Side chains at the interface of a minibinder and a carrier domain

The target surface covered by this binder centres on a helix with exposed leucine and valine side chains, flanked by polar residues and an acidic stretch of chain. It belongs to a carrier domain-containing protein from Actinomycetes, and the sequence here may be just one domain of that protein.

Target sequence: MTSVYEDEAVRSRVLEYLLRYVDDPAELEGMQLITGGVLNSLATVSLVGHLEKEFGVEVDDDDLEIENFDTLDSIVRFVQGKRA

The binder is a helical miniprotein of 93 residues.

Starting design: SNKGKTPKELAEEAAGRARVIELFGPLEAAQTHAEQLDILLEMAKNIFALAALRLVLDALDQVGREVRGDPDAFALYKSHKAEMEAIIERRAQ

Co-folded model of the target and the binder:
């Protein structure tokens, strides 16, 4: 029962960033960003950098797995796992 | 091989990570492909992990596809790709 505001704040901020690639935020639910071709390689580098700057987290070498960044849910879990 | 890192190696990796973090803003703000290519190579010079280097090389190749019709930018892409591949080769040893 961690703070709902912390979860919603992270999700909202990640969703806001991803709107540069997708027009309709409802489409992000379950969308496969990398494997679905929405993020190319340059956009993926930019996403990782954004997460580090926006949330103050470190993305280590072992963290660079597609499954950590391929969906909105995975990104949120990744960020929250790093901030815990 | 046993990968116990020395304090010097840890410091070099930390400095490299700090440099890469500084480069994300400039990369996002870049207004020309030449700027993107230069920044991606600078990132690669400061990355030690092969997984991260492959991601940056993929980003470089994406820019390369976008500049195929611009001979000067494409030449710059090819030159930077060769340097980045040499970095990857050295890190893989």
């Amino acid at each position: 029962m961690t703070s709902v505001y912390e979860d919603e704040a992270v999700r909202s901020r990640v969703l806001e960033y991803l709107l540069r690639y997708v027009d309709d935020p409802a489409e992000l639910e379950g969308m496969q960003l990398i494997t679905g071709g929405v993020l190319n390689s340059l956009a993926t580098v930019s996403l990782v950098g954004h997460l580090e700057k926006e949330f103050g987290v470190e993305v280590d070498d072992d963290d660079l797995e597609i499954e950590n960044f391929d969906t909105l849910d995975s990104i949120v879990r990744f960020v929250q796992g790093k901030r815990a | 091989s046993n990968k116990g890192k020395t304090p010097k190696e840890l410091a070099e990796e930390a400095a490299g990570r700090a440099r890469v973090i500084e480069l994300f803003g400039p990369l996002e703000a870049a207004q020309t492909h030449a700027e993107q290519l230069d920044i991606l190579l600078e990132m690669a010079k400061n990355i030690f992990a092969l997984a991260a280097l492959r991601l940056v090389l993929d980003a470089l190749d994406q820019v390369g596809r976008e500049v195929r019709g611009d001979p000067d930018a494409f030449a710059l892409y090819k030159s930077h790709k060769a340097e980045m591949e040499a970095i990857i080769e050295r890190r893989a040893q």

All structures and binding effects here are computational predictions, with no experimental measurements behind them.

At the start, binder residues L27, L40 and A59 gather around target L42, while binder F24 and L55 rest against target V45. Salt bridges join binder R17 to target E52 and binder E28 to target R20. Each mutant is made from the best design so far and compared with it.

The first mutant changes A to D at position 49, in a binder loop where alanine rests against target D61. It is predicted to bind worse and is set aside. No reliable bound structure emerges, but placing one carboxylate beside another could well cause repulsion.

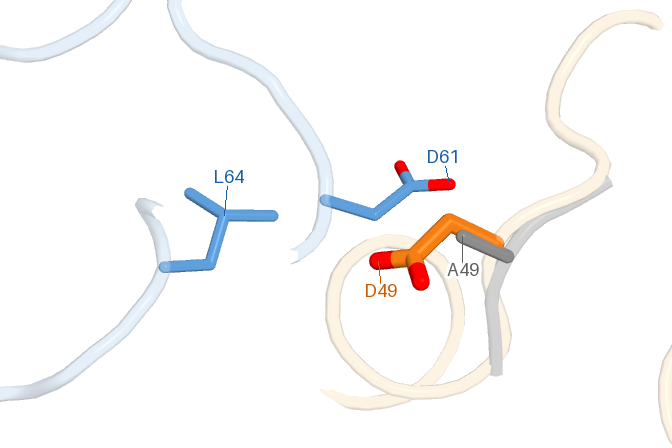
A49D overlaid on the earlier pose near target D61 and L64, with the old side chain gray, the new one orange and target residues blue. Here and below, any dashes link polar atoms that lie close in one sampled model; some don't hold up in repeat predictions, and the text doesn't count them.

Next comes A to K at position 59, in the binder's third helix, where the alanine meets target S41 and L42. Predicted binding is far worse, so alanine stays. The mutant cannot be placed on the target with confidence. A long, charged lysine probably does not fit a space suited to a methyl group.

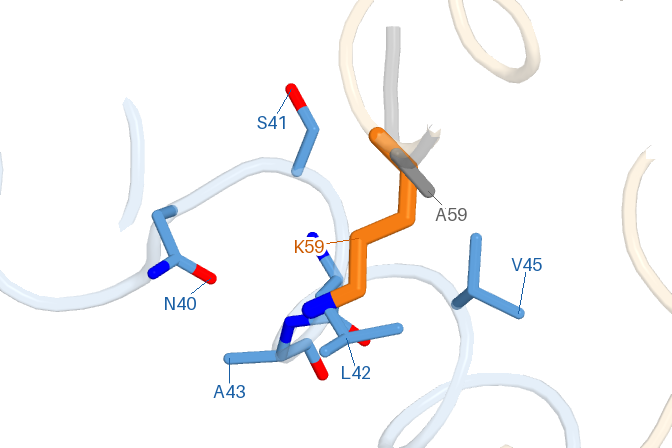
A59K overlaid on the earlier pose, with target S41, L42 and V45.

Near the start of the same helix, A to K at position 51 replaces an alanine that only grazes target L64. This mutant is predicted to bind better and becomes the best design so far. K51 lies against target D61 and L64, makes a backbone hydrogen bond to D61 and forms a salt bridge with target E65. Binder A52 also gains a backbone bond to D61, and binder R17 pairs with target D60. The benefit may come from seating this whole end of the helix against the acidic stretch.

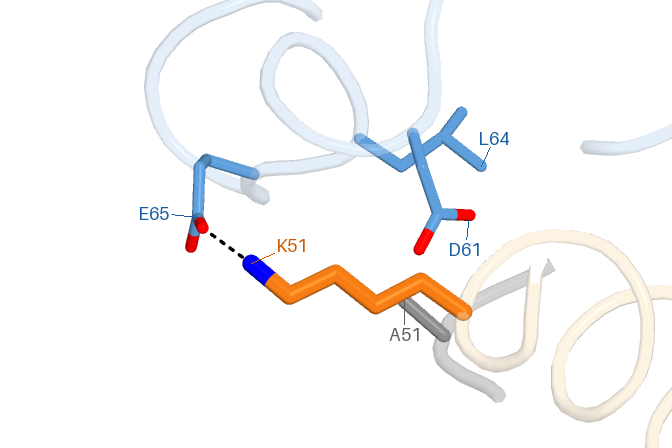
A51K with target D61, L64 and E65.

Farther along the third helix, E to K at position 66 reverses the charge of a residue that brushes target N40. The result is predicted to bind worse, and glutamate is kept. The lysine finds no lasting partner, although binder L55 and Q62 gain contacts around target N40 and S41. These contacts do not explain the decline.

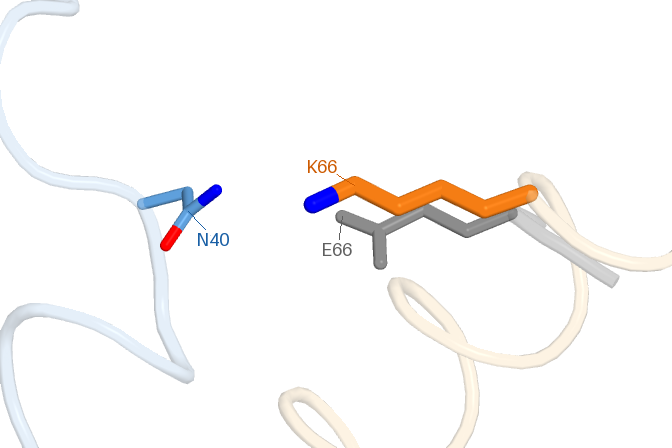
E66K with target N40.

Back in the loop, A to H at position 49 puts a ring where alanine touches target D61. The histidine mutant is predicted to bind worse and is dropped. It still rests on D61, so the extra bulk appears to bring no new interaction.

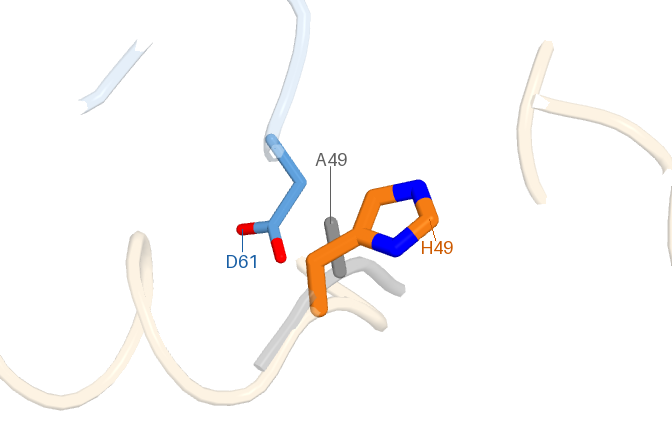
A49H with target D61.

The substitution A to V at position 59 adds two methyl groups to the side chain facing target S41 and L42. It is predicted to bind far worse, with no dependable pose, and is discarded. Since both hydrophobic valine and charged lysine fare badly, size is the likely problem.

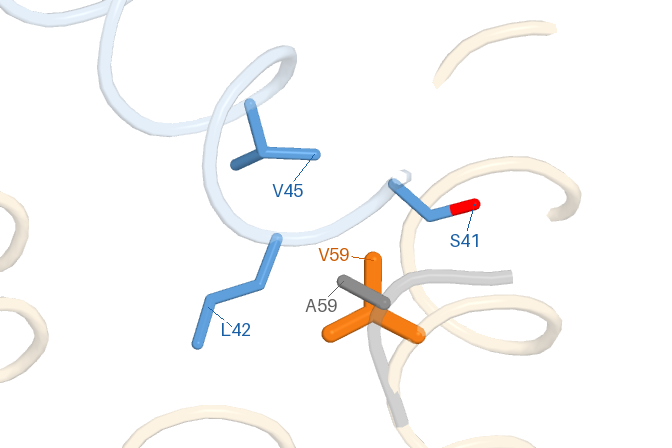
A59V with target S41, L42 and V45.

In the binder's second helix, L to F at position 40 alters another neighbour of target L42. Binding is predicted to be much worse, so leucine remains. The bound arrangement is uncertain, but a broad, rigid ring may be unable to nest against L42 as leucine does.

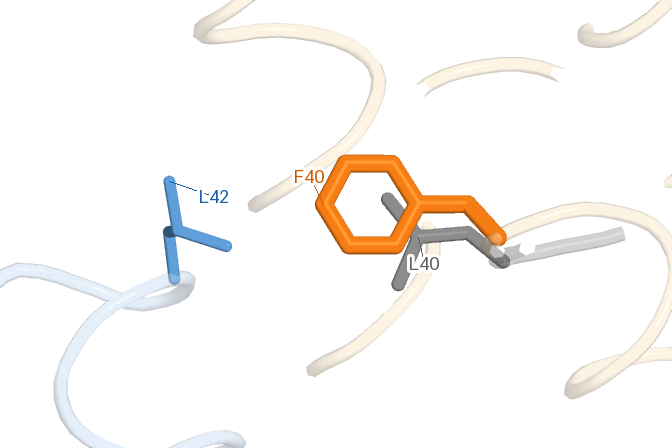
L40F with target L42.

With A to R at position 49, a positive side chain replaces the loop alanine beside target D61. This mutant is predicted to bind worse and is not kept. Arginine does hydrogen-bond to the backbone of target V59 and lie against target D60 and D61. Acidic, aromatic and basic replacements have now all lost to alanine, suggesting that bulk costs more here than contacts repay.

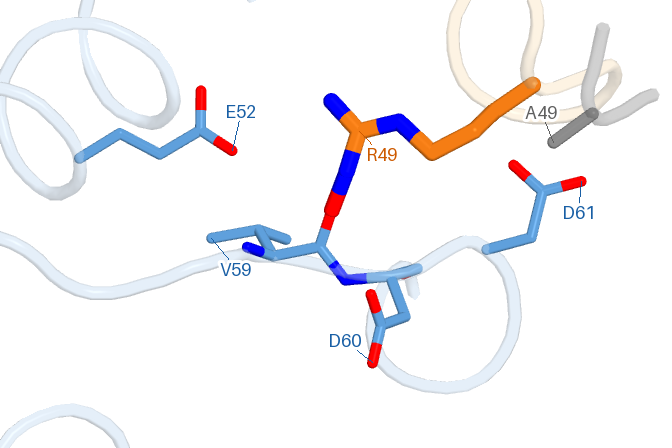
A49R with target E52, V59, D60 and D61.

In the first helix, L to V at position 27 shortens a side chain that presses on target L42. The prediction is for far worse binding, and leucine is retained. There is no trustworthy pose to inspect. Valine may fall short of L42, and its branching near the backbone also suits a helix less well.

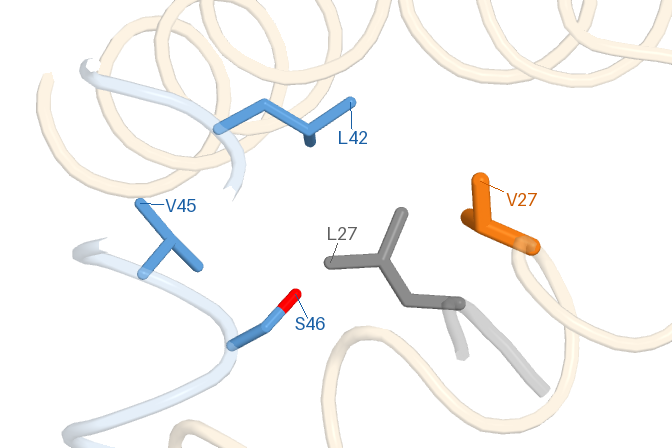
L27V overlaid on the earlier pose, with target L42, V45 and S46.

Changing Q to N at position 36 removes one methylene from a second-helix residue in only light contact with target L42. The mutant is predicted to bind far worse, lacks a reliable pose and is left behind. So faint a contact does not explain so large an effect, though asparagine's lower helix preference could contribute.

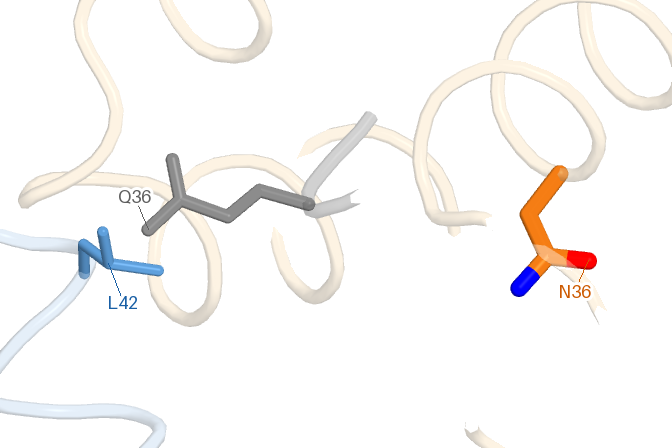
Q36N overlaid on the earlier pose, with target L42.

The next substitution, K to N at position 51, replaces the lysine that touches target D61 and L64 and pairs with target E65. Predicted binding is about the same, and lysine stays. Asparagine keeps the backbone hydrogen bond to D61 and adds another bond to that residue's backbone, while the E65 salt bridge and the pairing of binder R17 with target D60 disappear. Anchoring at D61 may therefore matter more than positive charge.

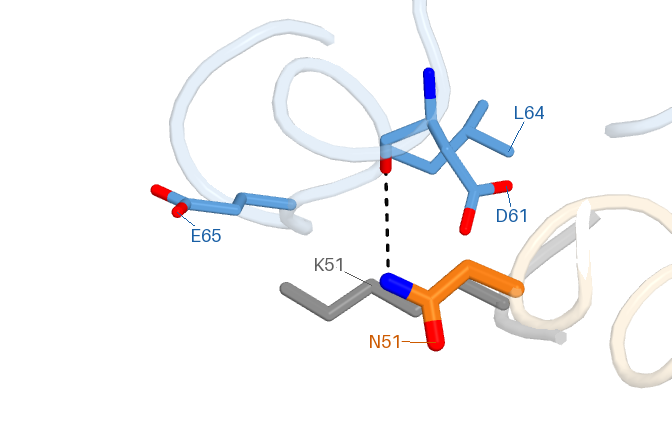
K51N with target D61, L64 and E65.

One residue along, A to R at position 52 enlarges an alanine whose contact is a backbone hydrogen bond to target D61. The mutant is predicted to bind better and is carried forward. Arginine preserves that bond, lies against target L64 and forms a salt bridge with target E52. Elsewhere, binder I21 and F24 gain packing against target K53 and V45 respectively, while binder R17 loses its bridge to target D60. Arginine probably helps by reaching an acidic partner without disturbing the backbone anchor.

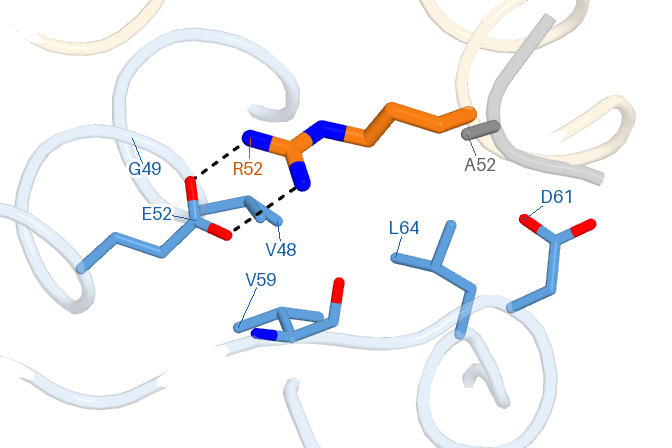
A52R with target E52, V59, D61 and L64.

In the first helix, E to Q at position 28 neutralises a glutamate that hydrogen-bonds to target Y17 and pairs with target R20. This version is predicted to bind worse, so glutamate stays. Glutamine holds on to Y17 but loses the salt bridge. Because the two side chains are so alike in shape, the missing charge is the likely cause.

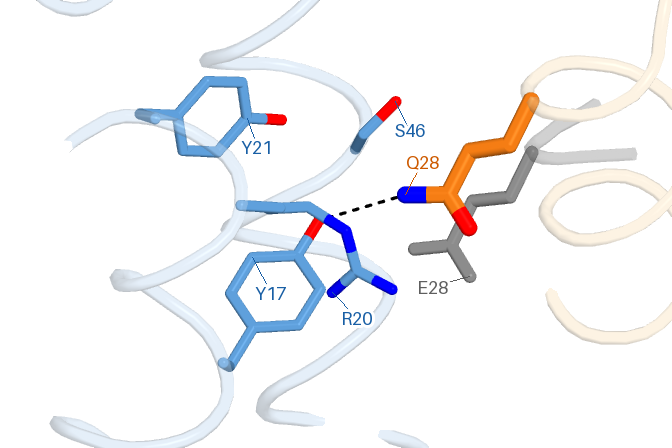
E28Q with target Y17 and R20.

The substitution Q to V at position 62 removes a third-helix glutamine that touches target N40 and hydrogen-bonds to the backbone of target S41 and L42. Predicted to bind better, this becomes the best design so far. Valine gives up those bonds and sits against N40 and L42, while contact with S41 passes from binder A59 to L55. More hydrophobic cover for L42 plausibly outweighs hydrogen bonds that must compete with water.

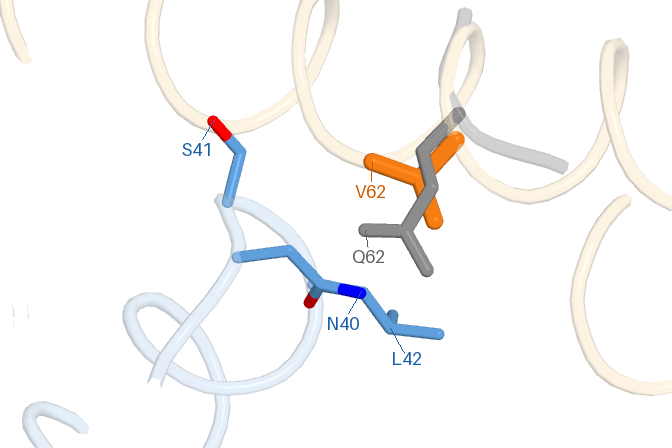
Q62V with target N40, S41 and L42.

Next is K to Y at position 51, where lysine now hydrogen-bonds with both target D61 and L64 and pairs with target E65. The tyrosine mutant is predicted to bind far worse and is rejected. Tyrosine keeps only the packing against L64, and although binder A59 regains target S41, binder positions 51 and 52 both lose their backbone bonds to D61. Asparagine preserved those bonds and was tolerated, which points to the ring dislodging the anchor.

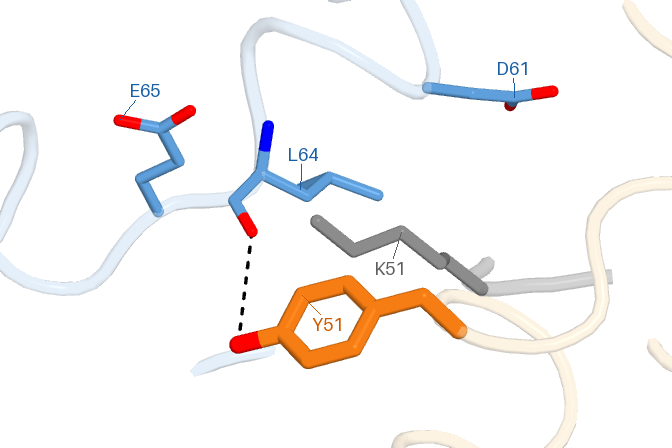
K51Y with target D61, L64 and E65.

Changing E to P at position 28 replaces a glutamate whose contact at this stage is a hydrogen bond to target Y17. Far worse binding is predicted, and glutamate is again retained. No convincing complex is modelled. Proline offers neither the charge nor the side-chain hydrogen bond, and it probably distorts the helix too.

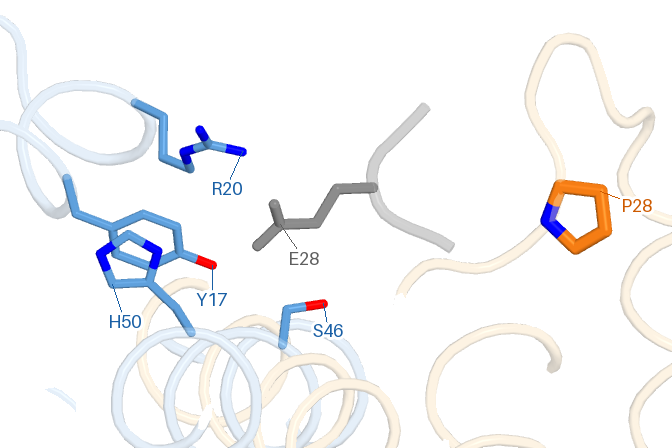
E28P overlaid on the earlier pose, with target Y17, R20, S46 and H50.

In the loop, A to G at position 49 removes the methyl group resting on target D61. The glycine mutant is predicted to bind better and takes over as the best design so far. It makes only glancing contact with D61, so new contacts do not account for the gain. Less crowding or greater backbone freedom would fit the losses seen with all three larger residues.

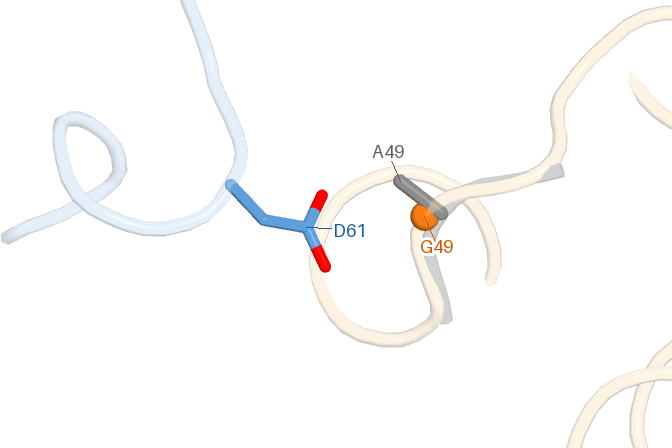
A49G with target D61.

In the first helix, I to E at position 21 puts an acid where isoleucine leans on target K53. Predicted binding is essentially unchanged, and isoleucine is kept. Glutamate only skims target E52 and K53, and any attraction to the lysine may be offset by the acid next to it.

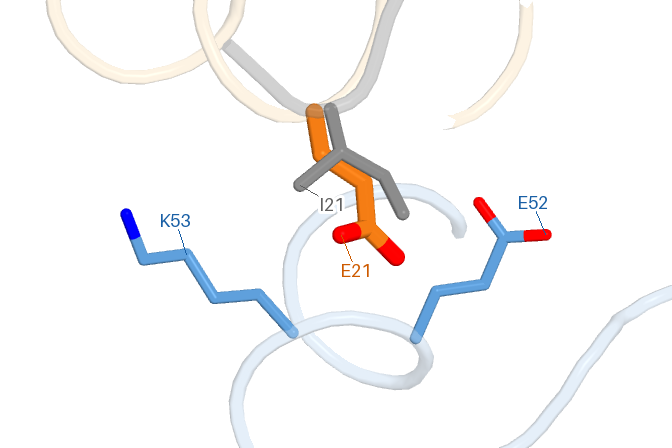
I21E with target E52 and K53.

The best design overall carries A to G at position 49, A to K at position 51, A to R at position 52 and Q to V at position 62. It is predicted to bind far better than the starting design, and its interface is modelled with confidence.

Final design: SNKGKTPKELAEEAAGRARVIELFGPLEAAQTHAEQLDILLEMAKNIFGLKRLRLVLDALDVVGREVRGDPDAFALYKSHKAEMEAIIERRAQ

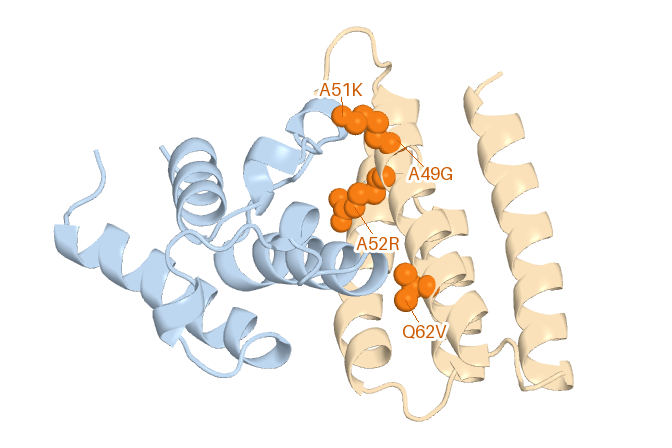
The whole final complex, with the target pale blue, the binder pale orange and the side chains that differ from the start as orange spheres.

For this target, the predictions favor a closely fitted hydrophobic cluster around its L42: leucines at binder positions 27 and 40, a small alanine at 59 and valine at 62. Binder F24 and L55 extend the cover over target V45, though neither was varied. At the acidic stretch, they favor backbone hydrogen bonds from binder positions 50 to 52 to target D61, with glycine at 49, lysine or asparagine at 51, and arginine at 52 reaching target E52 alongside binder R17. Binder position 28 does best with glutamate, facing target Y17 and R20.

On the binder, the predictions argue against larger side chains at 49 and 59, aromatic rings at 40 and 51, shortening L27 or Q36, glutamine or proline at 28, and lysine at 66. A complementary charge appears to help only where its side chain fits and leaves the packing and backbone bonds intact.